Client: The target is a GIY-YIG nuclease family protein from Bradyrhizobium.

Target sequence: MALKLPRGAEREYLAIYGIVAVYVGALPSDESVVGFSRDLLHSLLTLRRQWRGLRISCAYWARDRSEARLIATEVNARLLRHPERRVLLADAKTAQRQIENTAAHMGIPLTDHQTVLMRTRSAVAFIEERIAQAQAAGELHEFNRSFRAWRLEAKQLGRGMSYSEARARLRKNLFRQILTSEVQIGSERIFPPLPGIDFSVPG

Starting minibinder: MPSEEESRRKKEELRRIFEEIFREAREKGWDLKELLKRLAHYENKYQPYLTPEDSRELSRELRERIEEYRR

Consultant: Every structure and binding outcome here is computed rather than measured.

Client: Tag the mutant with binder edits N44L and Q47K as better, worse or a tie.

Consultant: Worse, by a large predicted margin. In the parent sequence, binder Asn44 hydrogen-bonds to target Thr94 and the backbone of Asp91, while binder Gln47, also in helix 2, rests against target Leu79 and Thr94. The mutant has no reliable placement on the target. Leucine's side chain cannot make those bonds, but either edit could be responsible.

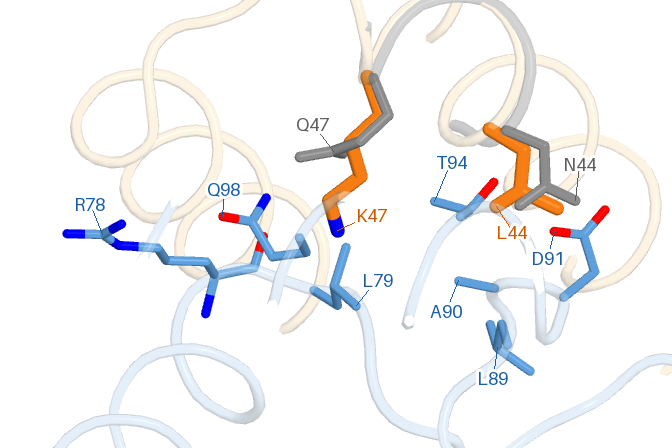
N44L and Q47K overlaid on the parent's pose near target Leu79, Asp91 and Thr94, with old side chains gray, new ones orange and target residues blue. Here and below, any dashes link polar atoms that lie close in one sampled model; only those that persist from model to model count as bonds in the text.

Client: With P52W, does the binder become less sticky toward the target?

Consultant: Yes, it is predicted to be far less sticky. Binder Pro52, in helix 3, nestles against target Arg78 and His105. With tryptophan, no convincing complex emerges. Its bulk may not fit, and proline's backbone rigidity may also be missed.

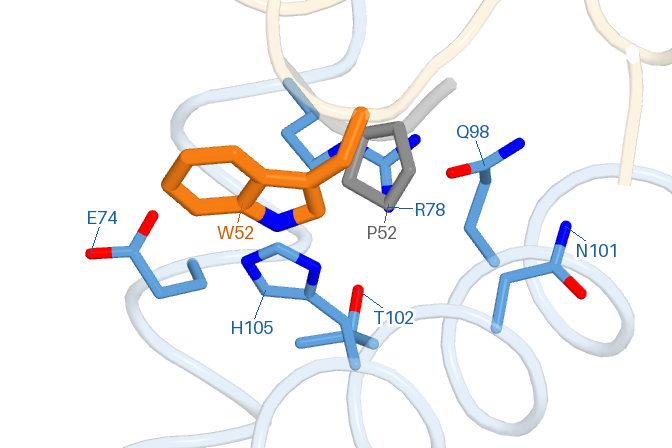
P52W beside target Arg78, Asn101 and His105.

Client: Does L36V with S55Y improve or worsen binding?

Consultant: It greatly worsens predicted binding. Binder Leu36, in helix 2, lies against target loop residues His82, Pro83 and Leu89, while binder Ser55, in helix 3, touches target Arg78. The mutant's docking is uncertain. Valine may fall short of the loop, or tyrosine may crowd the arginine.

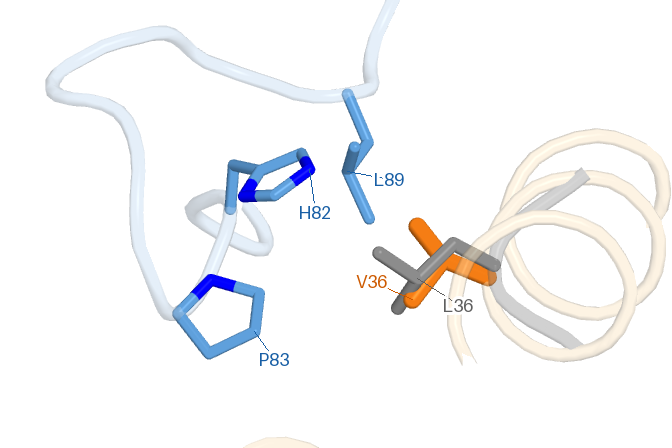
L36V overlaid on the parent's pose, with target His82, Pro83 and Leu89.

Client: Summarise the binding consequence of L36N with E67D.

Consultant: Sharply reduced binding is predicted, with no dependable bound arrangement. Binder Glu67, in helix 3, only grazes target Pro83 in the parent sequence. I therefore suspect the polar asparagine, which replaces binder Leu36 on a largely nonpolar patch, though the edits are not separated.

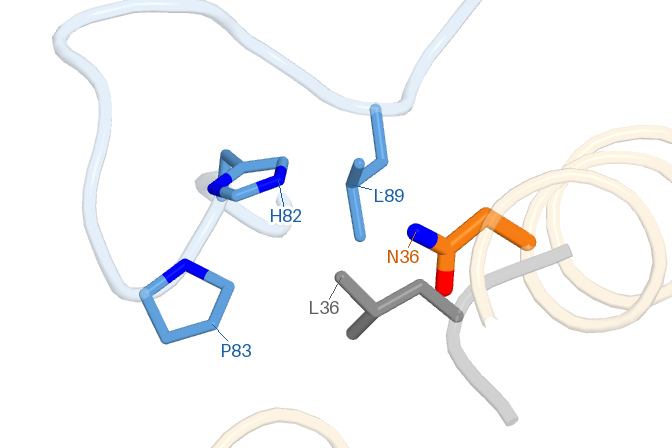
L36N with target His82, Pro83 and Leu89.

Client: Is the interaction likely to be reinforced by R63Q?

Consultant: Yes, the prediction is that it is reinforced, and R63Q joins the parent sequence. Binder Arg63, in helix 3, sits near target Arg81, another positive charge. Neutral glutamine instead lies against that arginine and hydrogen-bonds to its backbone, plausibly trading repulsion for attraction. Binder Ser59 also gains a bond to the backbone of target Ala77 and contact with Arg78, while binder Ile66 leaves target Leu80.

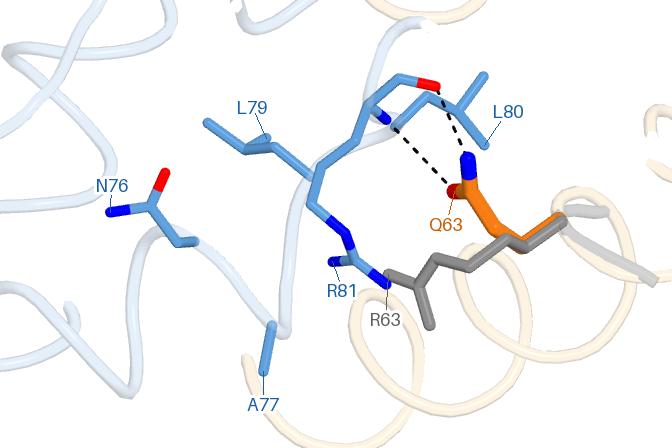
R63Q near target Ala77, Leu80 and Arg81.

Client: What would you expect E43A to do to binding strength, if anything?

Consultant: I expect it to weaken binding greatly. Binder Glu43, in helix 2, touches target Leu79 and Leu80 and hydrogen-bonds to the latter's backbone. Alanine makes no lasting contact. Binder Asn44 also exchanges its bonds to target Asp91 and Thr94 for one to the Leu89 backbone, suggesting that the glutamate helps position its neighbour.

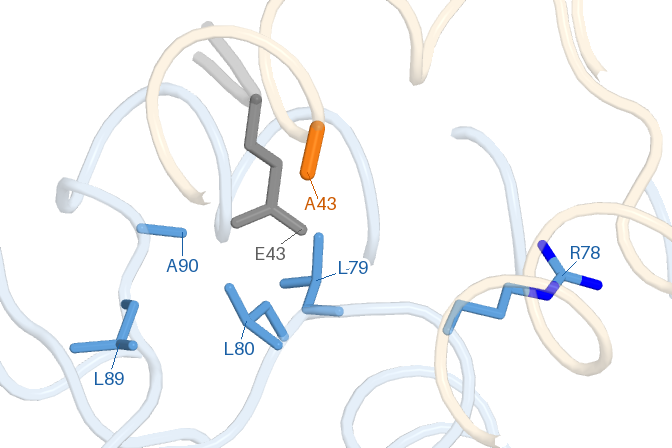
E43A with target Leu79, Leu80 and Leu89.

Client: Better, worse or a tie for L39D with I66F?

Consultant: Far worse, as modelled. Binder position 39, in helix 2, only brushes target Leu80 with either side chain. In helix 3, binder Phe66 keeps isoleucine's contact with target Pro83 and adds Leu89, but among other shifts, binder Arg70 loses its salt bridge to target Glu84. That loss, or a charge in place of a nonpolar leucine, may outweigh the added packing.

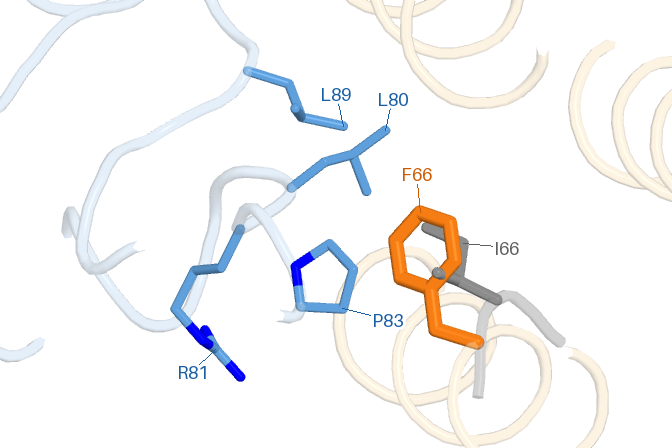
I66F near target Leu80, Pro83 and Leu89.

Client: Does Q63S make the binder less sticky?

Consultant: Yes, less sticky in the prediction. Binder Gln63's backbone bond and packing with target Arg81 disappear, and serine scarcely reaches target Leu80. Binder Ser59 also loses its contacts with target Ala77 and Arg78. Serine is neutral and polar too, but apparently too short.

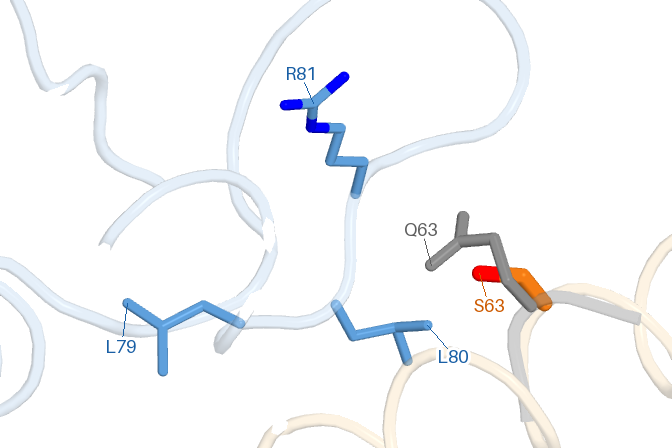
Q63S with target Leu79, Leu80 and Arg81.

Client: Can you tell me whether N44S with P52S improves or worsens binding?

Consultant: It worsens computed binding considerably. Binder Ser44 keeps asparagine's bond to target Thr94 but loses Asp91. Binder Ser52 adds a hydrogen bond to target Arg78 but gives up proline's contact with His105. Binder Pro48 also parts from target Arg97, and binder Glu53 loses its bond to target His105. The new bond seems poor compensation.

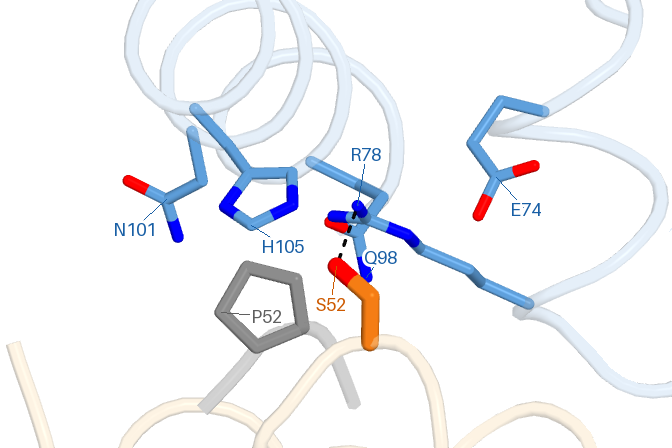
P52S beside target Arg78 and His105.

Client: Sum up what Q63W means for binding.

Consultant: Reduced binding is predicted. Binder Trp63 leans on target Arg81 and Pro83 but lacks glutamine's bond to the Arg81 backbone. Together with the serine mutant, this suggests that the bond matters more than extra surface.

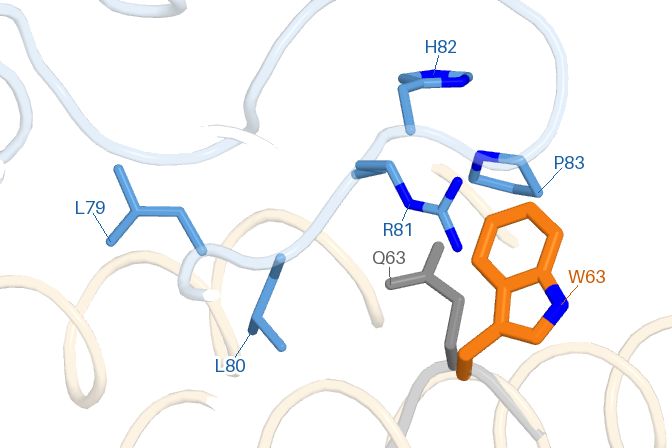
Q63W near target Arg81, His82 and Pro83.

Client: Are N44Y and Q47Y likely to reinforce the interaction?

Consultant: No, they are predicted to undermine it severely. The mutant cannot be placed with confidence. Binder Asn44 and Gln47 both meet target Thr94 in the parent sequence, and two aromatic rings may be too large for the space those amides occupy.

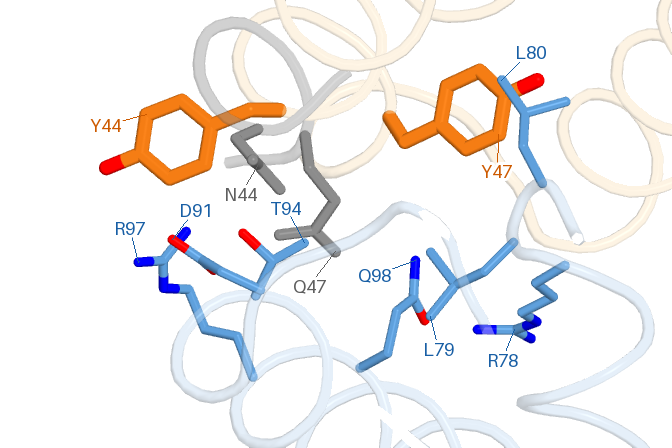
N44Y and Q47Y with target Asp91, Thr94 and Arg97.

Client: What do you expect from P52L with I66V?

Consultant: I expect weaker binding. Binder Leu52 keeps proline's partners, target Arg78 and His105, and adds Asn101, while binder Val66 still touches target Pro83. Binder Gln47 even gains a bond to target Gln98. Binder Glu53 loses its hold on target His105, which may be the cost, but the contacts do not clearly explain the decline.

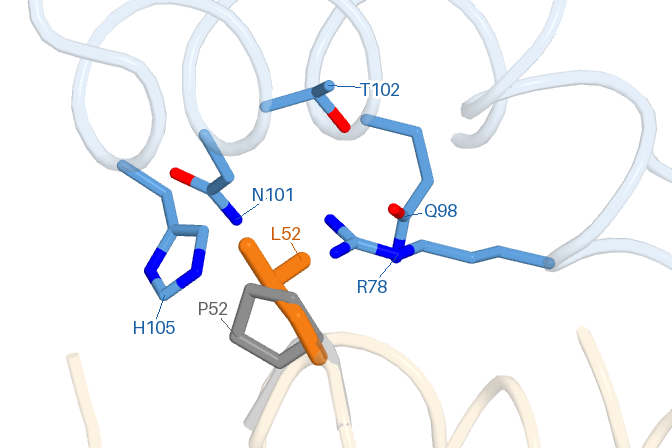
P52L with target Arg78, Asn101 and His105.

Client: How would you tag P52D with S59Q: better, worse or a tie?

Consultant: Much worse in the prediction, with no trustworthy bound structure. The edits replace binder Pro52, which meets target Arg78 and His105, and binder Ser59, which bonds from helix 3 to the backbones of target Ala77 and Leu79. Aspartate might seem suited to a nearby arginine, but I cannot separate its effect from the glutamine's.

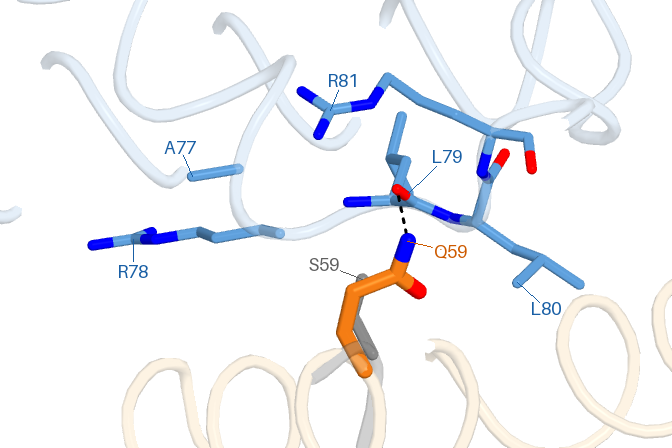
S59Q near target Ala77, Arg78 and Leu79.

Client: With Q63R and I66V, is the binder less sticky?

Consultant: Yes, far less sticky as modelled. Binder Arg63 bonds to the backbones of target Asn76 and Leu79 and still touches Arg81, but glutamine's bond to the Arg81 backbone is gone. Binder Val66 now hardly reaches target Pro83. The lost bond, restored charge and thinner packing could all contribute.

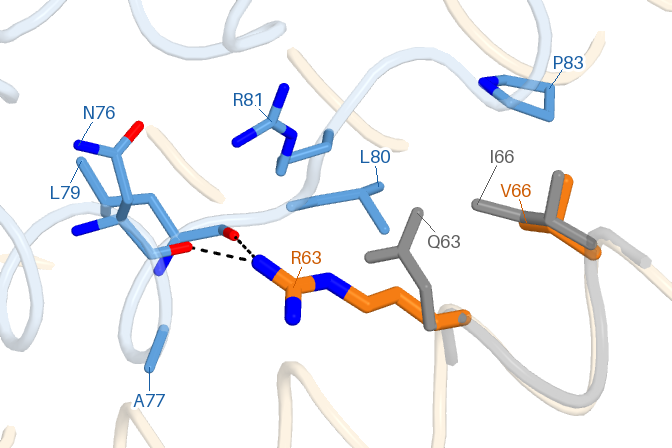
Q63R and I66V with target Asn76, Leu79, Arg81 and Pro83.

Client: Does N44L alone improve or worsen binding?

Consultant: It worsens predicted binding drastically, leaving no credible docking even with binder Gln47 intact. Leucine is close to asparagine in size, so the likely cause is losing binder Asn44's hydrogen bonds to target Asp91 and Thr94.

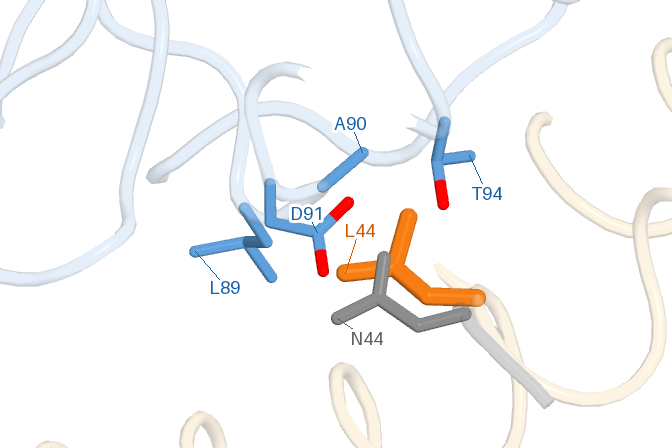
N44L overlaid on the parent's pose beside target Asp91 and Thr94.

Client: Summarise the binding consequence of D54K with S59K.

Consultant: Enhanced binding is predicted, and both edits enter the parent sequence. Binder position 54, in helix 3, has no stable target contact before or after. Binder Lys59 keeps serine's bond to the backbone of target Leu79, swaps the Ala77 backbone for that of Asn76, and extends its packing to Leu80. Binder Glu67 gains a salt bridge to target Arg86 and contact with Pro83, though some packing is lost elsewhere. Lysine's reach may outweigh its closeness to positive target Arg81, but neither edit is tested alone.

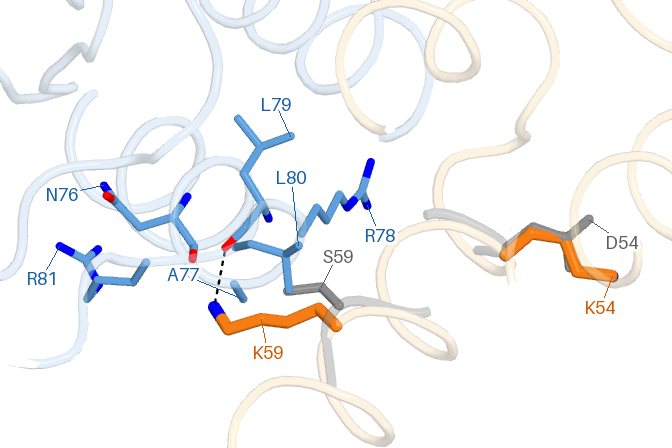
S59K and D54K with target Asn76, Leu79, Leu80 and Arg81.

Client: Which design is best overall?

Consultant: The one carrying D54K, S59K and R63Q, with a confidently modelled interface and far better predicted binding than the start.

Final sequence: MPSEEESRRKKEELRRIFEEIFREAREKGWDLKELLKRLAHYENKYQPYLTPEKSRELKRELQERIEEYRR

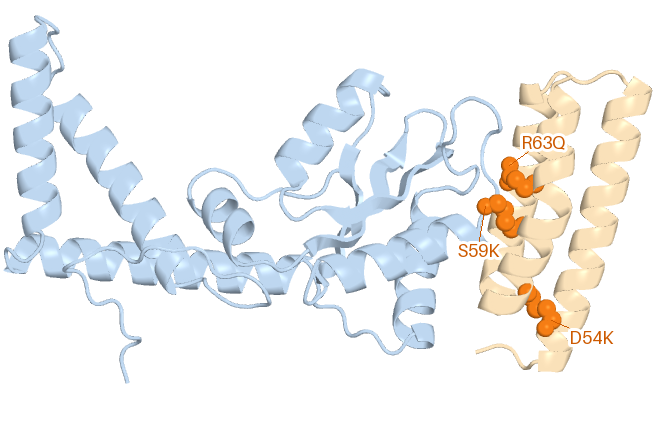
The whole final complex, with the target pale blue, the binder pale orange and the side chains changed by D54K, S59K and R63Q as orange spheres.

Client: What does this target want from a binder?

Consultant: The predictions favor polar side chains that reach the backbone of its loops: binder Glu43 to target Leu80, binder Asn44 to target Asp91, binder Lys59 to target Leu79, and binder Gln63 to target Arg81. Around these, they favor well-fitted nonpolar packing: binder Leu36 and Ile66 around target Pro83, and binder Pro52 against target Arg78 and His105. Salt bridges from binder Arg56 and Glu67 to target Glu74 and Arg86, respectively, are present but not tested individually.

On the binder, they disfavor alanine at 43, leucine at 44, tryptophan at 52, and serine, tryptophan or arginine at 63. Every mutant replacing Leu36, Gln47 or Ile66 also fares worse, though always alongside another edit. Extra contact alone is a poor guide, and positive charge near target Arg81 needs judging by position, since the favored design drops it at binder position 63 yet carries it at 59.